Side-chain swaps in a minibinder against a winged helix-turn-helix regulator

A phenylalanine on one of the target's helices stood out at this site, cradled between the first and second helices of the starting binder. The target was a winged helix-turn-helix transcriptional regulator from Eubacteriales, and the binder was a three-helix minibinder of 93 residues.

Target sequence: MKNNFWNMLKEVESAYNFHRRKVMNKYSLSAIEVDVMLFLANNGGLNTAADIVSVRKISKSHVSLATDELYKKGYICKKVDSANRKRICLFITPKADEIVRYGQEQQEEFMKKIGDGFSEDEKRQFFDSFDRIIDNVRRFYNVKPKESTD

Starting binder sequence: HHHHDEEDEEIKEAVEFLEEQMGLFIVMVLAEGGDSEIVQRSERRAQDLLEDLIDYIEEHMDGEEAEELLETLERMLDALPEYIYTMIPRRNQ

Computed backbone of the complex, before any changes:
């Protein structure tokens, strides 16, 4: 019964899943297929299956299945990196533009609902306060930064 | 050991306090957006602190309590990229 913070994150995930299900239902996509498409659309430097696996806790096999289905549907294409034949880059195709736009709209609606009742100043003040908390923890508990020698 | 109990208690309190703030931090990241410069600054600071706490505990603590603290810290560290990279657009103005 300790630390309900991760329960709050589960509630946030449940709220996100509500919006993701709208995308899934409208375009007949699995949850992982939606996640892969929006990941690629939102993270322009990260476009391999390994990138998706490393950022999300989705198994390599599930990512592979989702990318194969998206490829078959024409929503992504695959290109081998000429400098590294083991690196397969994934790209959203124009056929998927509507899906990506709608998915991003659902993500923005989620953000607005999560942030409802907070002004821009309140959100900024939170991050400044959080940074101060970080500084206090370091100072009072002798938690020094790991030194980077260049 | 009296000295050990005080240090262990202080570190445990710090991790518990940070865990309380981390949940709200992630919610506020989702509300503000991942493209925000202040979010990116605070995320980097949070990651650095979590990593430094892990190093501190590995160096100065042992036993079951240390293992539980490390598991908690590693879970917090792992959660940050997932919520930022997958649940919000990164190209918002």
């Amino acid at each position: 019964m300790k630390n309900n913070f991760w329960n709050m994150l589960k509630e946030v995930e449940s709220a996100y899943n509500f919006h993701r299900r709208k995308v899934m239902n409208k375009y007949s996509l699995s949850a992982i297929e939606v996640d892969v498409m929006l990941f690629l659309a939102n993270n322009g430097g990260l476009n391999t299956a390994a990138d998706i696996v490393s950022v999300r806790k989705i198994s390599k096999s599930h990512v592979s299945l989702a990318t194969d289905e998206l490829y078959k549907k024409g929503y992504i294409c695959k290109k081998v990196d000429s400098a590294n034949r083991k690196r397969i880059c994934l790209f959203i195709t124009p056929k998927a533009d509507e899906i990506v736009r709608y998915g991003q709209e659902q993500q923005e609606e989620f953000m607005k609902k999560i942030g409802d009742g907070f002004s821009e100043d309140e959100k900024r003040q939170f991050f400044d306060s959080f940074d101060r908390i970080i500084d206090n923890v370091r100072r009072f508990y002798n938690v020094k930064p790991k030194e980077s020698t260049d | 050991h009296h000295h050990h109990d005080e240090e262990d208690e202080e570190i445990k309190e710090a991790v518990e306090f940070l865990e309380e703030q981390m949940g709200l931090f992630i919610v506020m990241v989702l509300a503000e957006g991942g493209d925000s410069e202040i979010v990116q600054r605070s995320e980097r600071r949070a990651q650095d602190l979590l990593e430094d706490l892990i190093d501190y505990i590995e160096e100065h603590m042992d036993g079951e309590e240390a293992e539980e603290l490390l598991e908690t810290l590693e879970r917090m560290l792992d959660a940050l990229p997932e919520y930022i990279y997958t649940m919000i657009p990164r190209r918002n103005q």

That phenylalanine was Phe127, part of an aromatic patch with the target's Phe126 and Phe130. The binder's third helix and tail reached a more polar surface around the target's Glu13, Asn42 and Arg56. All structures and outcomes here were computed, with predicted interfaces deciding each ranking and nothing measured in an assay.

Design 1. Swapping Y83M and M87P into the binder's third helix lowered predicted affinity relative to the start. Binder Tyr83 had rested against target Leu9, whereas the methionine only grazed target Val12. Binder Met87 had lain against the target's Glu13 and Tyr16, and proline traded this for a backbone hydrogen bond to target Asn42. The neighbouring binder Thr86 lost its backbone hydrogen bond to target Tyr16. Proline may have distorted the end of the helix, although either swap could have caused the fall.

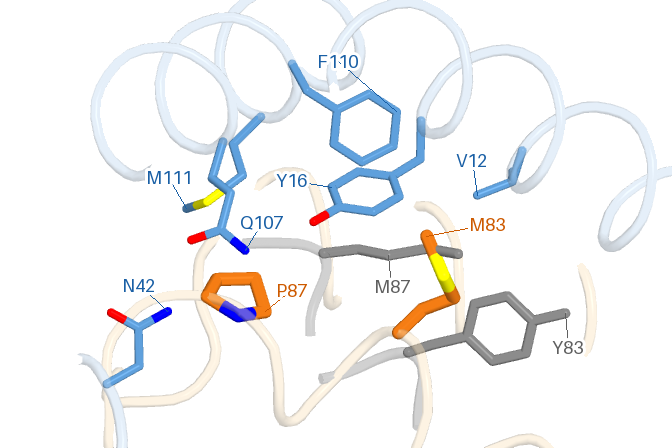
M87P and Y83M, with the old binder laid onto the new pose, old side chains in gray, new ones in orange, and target residues including Val12, Tyr16 and Asn42 in blue. Only one of the repeated predictions is pictured each time, with dashes for its possible hydrogen bonds; the text counts only contacts that most of the models share.

Design 2. The pair E82Y and M87P also ranked lower than the start. Binder Glu82 had formed a salt bridge with target Arg56 while sitting near the like charge of target Glu13, and tyrosine found no lasting partner. Binder Pro87 settled against the target's Asn42, Gln107 and Met111, while binder Thr86 lost its backbone hydrogen bonds to the target's Tyr16 and Gln107. The new packing apparently did not repay these losses.

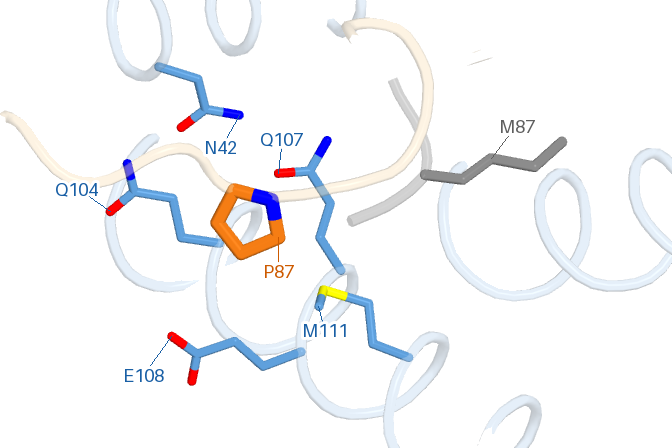
M87P near target Asn42, Gln107 and Met111, with the old binder laid onto the new pose.

Design 3. With Q21R in the first helix and V39L in the second, predicted affinity fell. Binder Gln21 had leaned on target Phe130, which arginine hardly reached, while leucine kept the valine's contact with target Phe127. Binder Ser42 gained a contact with that ring, but the salt bridge from binder Glu32 to target Lys123 disappeared. Either a new charge or extra bulk may have suited the aromatic patch poorly.

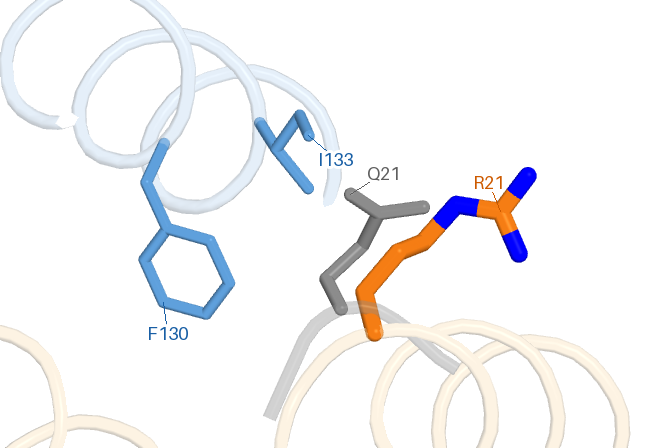
Q21R beside target Phe130 and Ile133.

Design 4. D52F in the second helix and R90S in the tail left the ranking essentially unchanged. Binder Asp52 had formed a salt bridge with target Arg138, touched target Pro145 and hydrogen-bonded to the backbone of target Lys146. Phenylalanine lay against target Asn142 instead. Serine, like the arginine before it, touched target Asn42. The aspartate's polar contacts thus seemed replaceable, perhaps because water competes for such interactions. Neither swap was kept.

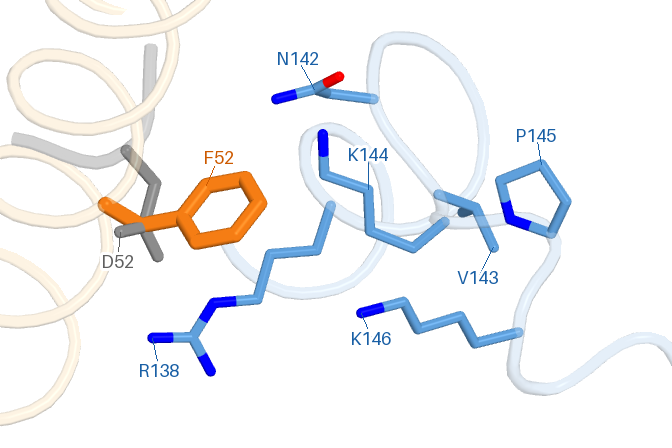
D52F among target Arg138, Asn142, Pro145 and Lys146.

Design 5. Predicted affinity fell when E10V in the first helix was combined with P89R in the tail. Valine preserved the glutamate's contact with target Tyr141. Binder Pro89 had nestled against the target's Gln107, Glu108 and Met111, whereas arginine touched target Gln104 and formed a salt bridge with Glu108. Binder Thr86 again lost its hydrogen bond to target Tyr16. A rigid proline may have positioned the tail better than the charge pair did, though its effect was not isolated.

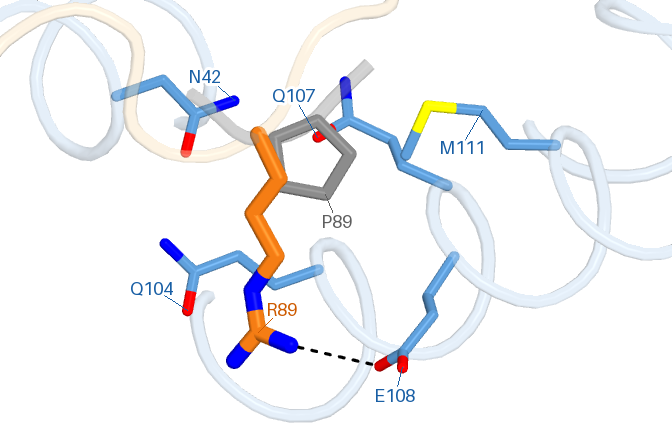
P89R with target Gln104, Gln107, Glu108 and Met111.

Design 6. A design carrying E10Q and E82K ranked about level with the start. Glutamine still met target Tyr141. Reversing the charge at binder position 82 gave up the salt bridge to target Arg56 and created one to target Glu13, previously a like-charged neighbour. With both charges available on the target, one pairing plausibly stood in for the other. The start remained the best design so far.

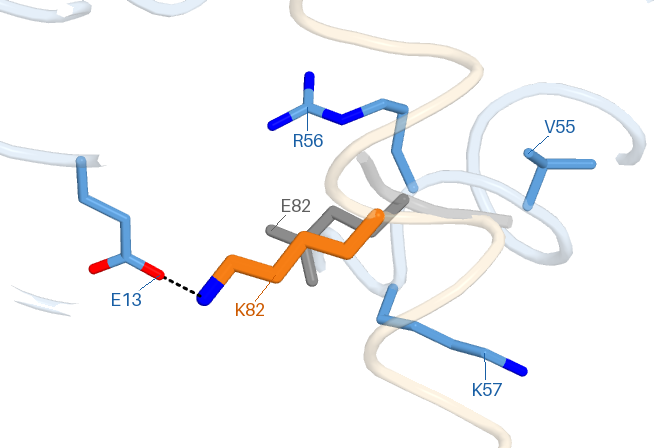
E82K near target Glu13, Arg56 and Lys57.

Design 7. L49E in the second helix and I88T in the tail made no appreciable difference to predicted affinity. Binder Leu49 had sat among the target's Ile134, Val137, Arg138 and Val143. Glutamate retained Ile134 and Arg138, adding a salt bridge to the latter and a hydrogen bond to target Tyr141. Threonine kept the isoleucine's contact with target Met111 but lacked its backbone hydrogen bond to target Asn42. Polar gains may have offset the losses, and neither swap was carried forward.

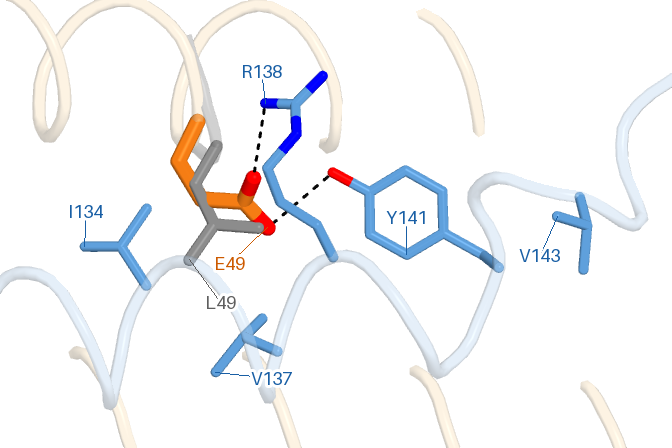
L49E among target Ile134, Val137, Arg138, Tyr141 and Val143.

Design 8. The ranking also held steady with I38A and R90N. Binder Ile38, in the second helix, had touched the target's Arg124 and Phe127, and the shorter alanine made no stable contact. In the tail, binder Asn90 formed a backbone hydrogen bond to target Asn42, where arginine had simply packed, while binder Ile88 lost its own bond to that residue. Either the isoleucine at 38 contributed little or the second swap masked its loss. Both swaps were set aside.

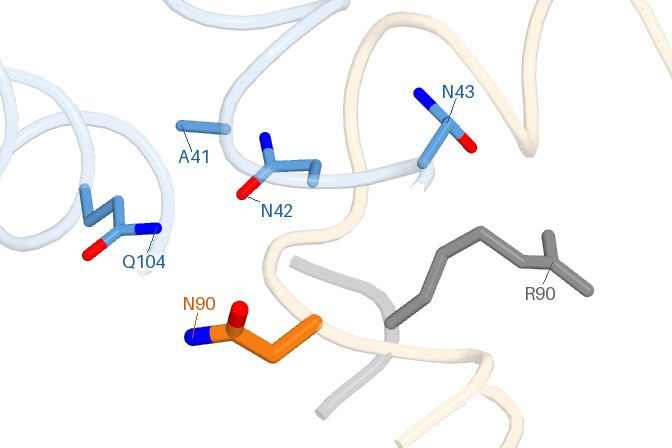
R90N beside target Ala41, Asn42, Asn43 and Gln104.

Design 9. Combining M87P with R90N reduced predicted affinity. Proline made backbone hydrogen bonds to the target's Asn42 and Gln107 but surrendered the methionine's packing against the target's Glu13 and Tyr16, and binder Asn90 only brushed Asn42. Every design with M87P had now ranked lower and lost the bond from binder Thr86 to target Tyr16. Since R90N had been tolerated in design 8, proline was the likelier cause.

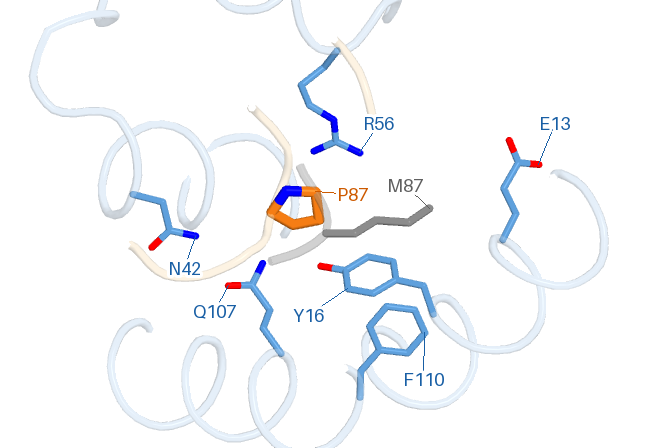
M87P with target Glu13, Tyr16, Asn42 and Gln107.

Design 10. E10P and E20Q, both in the first helix, left predicted affinity about where it began. Proline touched target Tyr141, as glutamate, valine and glutamine had, so that contact appeared to need no particular side chain. Binder Glu20 had only skimmed target Phe5, and glutamine made no persistent contact, which suggested there was little to lose. The starting sequence was retained.

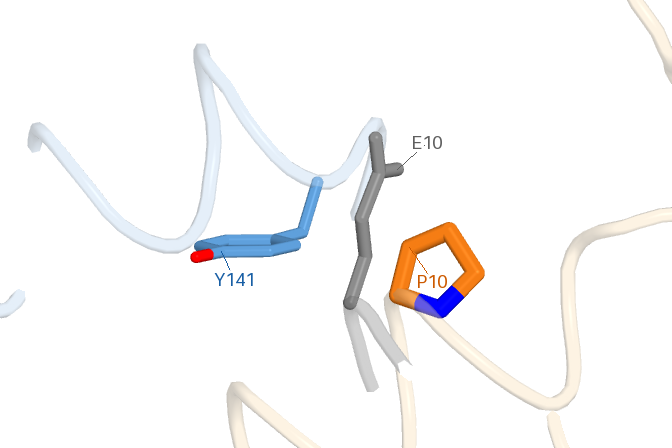
E10P next to target Tyr141.

Design 11. Predicted affinity rose with F17I and F25L in the first helix. Binder Phe17 had contacted target Ile133, whereas isoleucine lay against the target's Val137 and Tyr141. At binder position 25, leucine released target Phe126 but stayed on Phe127 and Phe130. Binder Ser42 gained a hydrogen bond to the backbone of target Phe127 and a contact with Phe130. Smaller aliphatic side chains may have let both binder helices seat better on the aromatic patch, though the credit could not be divided. Both swaps were carried forward in the new best design so far.

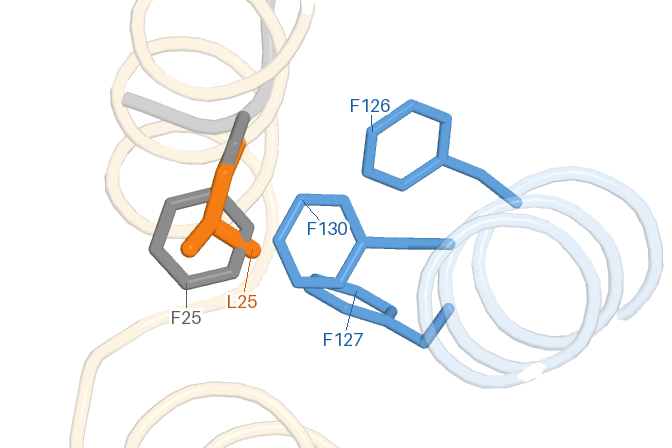
F25L against target Phe126, Phe127 and Phe130.

Design 12. Changing the same positions again, with I17L and L25Y, gave a design that ranked lower than design 11. Binder Leu17 left the target's Val137 and Tyr141 for Ile133, and binder Tyr25 regained target Phe126, so both resembled the original phenylalanines in their contacts. Farther along the helix, binder Ala31 came away from target Ile114, and binder Glu32 from target Lys123. A bulky ring at 25 may have shifted the helix, although the swap at 17 could also have mattered.

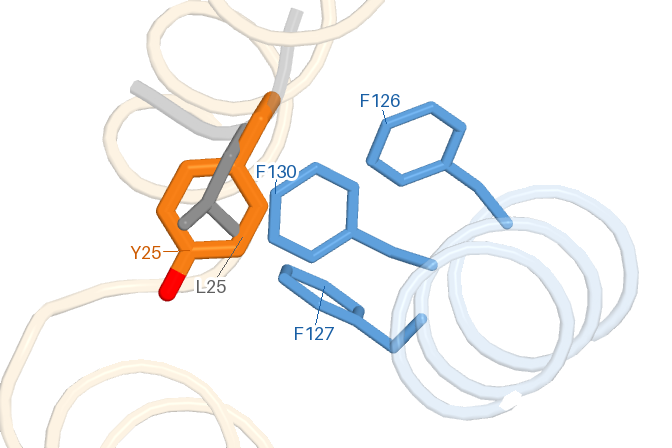
L25Y against target Phe126, Phe127 and Phe130.

Design 13. Adding E19R in the first helix and Y85H in the third raised predicted affinity above that of design 11. Binder Glu19 had touched target Phe5 and hydrogen-bonded to target Trp6. Arginine lay against target Met1, and its backbone formed a hydrogen bond with the backbone of Phe5. Histidine kept the tyrosine's contacts with the target's Phe39, Asn43 and Val55, including the backbone hydrogen bond to Asn43, and shed only Leu46. The new main-chain bond was a plausible source of the gain, but neither swap was tested alone. Both were kept, making this the best design so far.

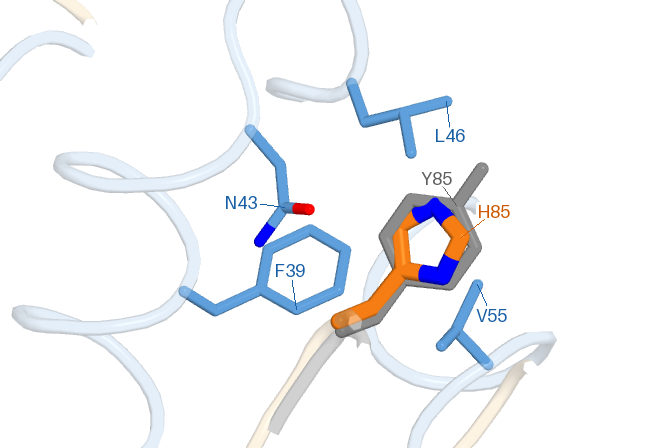
Y85H among target Phe39, Asn43, Leu46 and Val55.

Design 14. L25A with E82K caused a large fall in predicted affinity from design 13. Alanine touched the target's Phe126 and Phe130 but lost the leucine's hold on Phe127. Lysine again exchanged the salt bridge to target Arg56 for one to target Glu13. The hydrogen bonds from binder Ser42 to target Phe127 and from binder Arg19 to target Phe5 both vanished. Because E82K had been tolerated in design 6, albeit in another background, an underfilled space at binder position 25 was the more likely explanation.

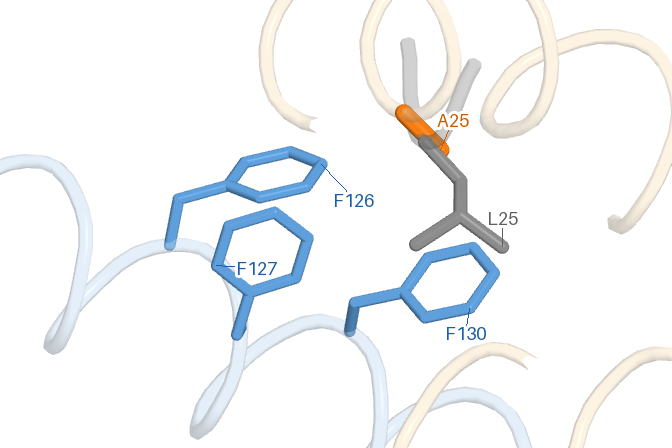
L25A against target Phe126, Phe127 and Phe130.

Design 15. The swaps I38A and E82Y ranked lower than design 13. Alanine still reached target Phe127 but lost target Arg124. Tyrosine lay against target Arg56 without the glutamate's salt bridge. Binder Arg19 lost its backbone bond to target Phe5, and binder Arg75 left the target's Phe5 and Leu9. I38A had been tolerated in design 8, whereas both designs with E82Y ranked lower, which tentatively suggested that this charged surface preferred a charged partner.

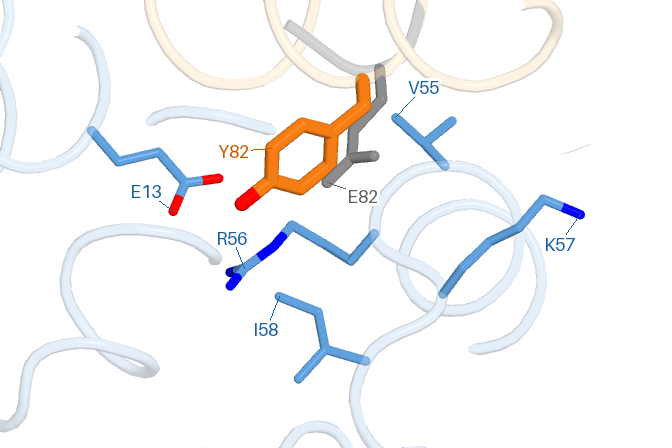
E82Y near target Glu13, Val55, Arg56 and Lys57.

Design 16. Predicted affinity fell steeply from design 13 with G23A in the first helix and P81R in the third. Binder Gly23 had made only glancing contact with the target's Phe5 and Met8, and alanine pressed against both. Binder Pro81 had no stable target contact, and arginine scarcely reached the target's Ser54 and Val55. Backbone hydrogen bonds from binder Arg19 to target Phe5 and from binder Asp48 to target Arg138 were lost. The added methyl group may have crowded the target, or removing proline may have reshaped the third helix; the contacts did not settle which.

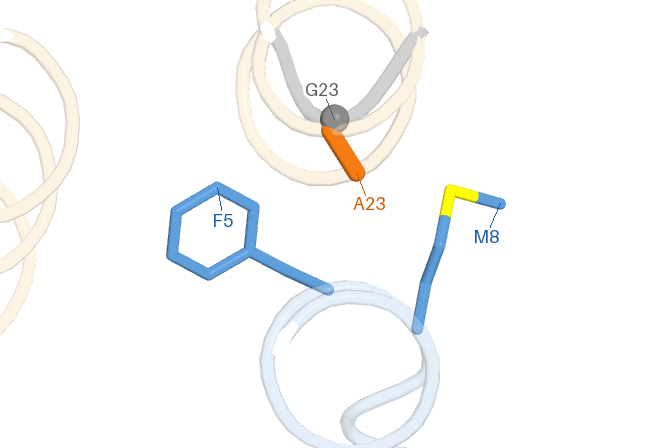
G23A beside target Phe5 and Met8.

Design 13 was the best overall, carrying F17I, E19R, F25L and Y85H. It ranked far higher than the start, and its interface was predicted with confidence.

Final binder sequence: HHHHDEEDEEIKEAVEILREQMGLLIVMVLAEGGDSEIVQRSERRAQDLLEDLIDYIEEHMDGEEAEELLETLERMLDALPEYIHTMIPRRNQ

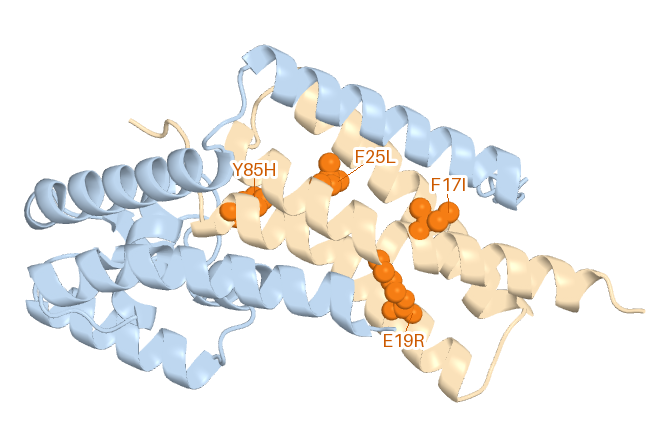
The final complex, with the target in pale blue, the binder in pale orange and the side chains that differ from the start as orange spheres.

The predictions favored a binder that covered the target's Phe126, Phe127 and Phe130 with aliphatic side chains, supplied by binder Leu24, Leu25, Met28, Val29 and Val39 and supported by hydrogen bonds from Ser42. Leucine at binder position 25, paired with isoleucine at 17, fared best among the combinations tried there. Elsewhere on the binder, they favored Arg19 together with His85, Met87 against target Tyr16, and a charged residue at 82 facing the target's Arg56 or Glu13. Binder positions 10, 20, 49, 52, 88 and 90 each accepted a swap with little net change.

The predictions disfavored designs with alanine or an aromatic ring at binder position 25, proline at 87 or tyrosine at 82, as well as the pairs Q21R with V39L, E10V with P89R and, especially, G23A with P81R. Because all swaps came in pairs, the preferences at single positions remained inferences.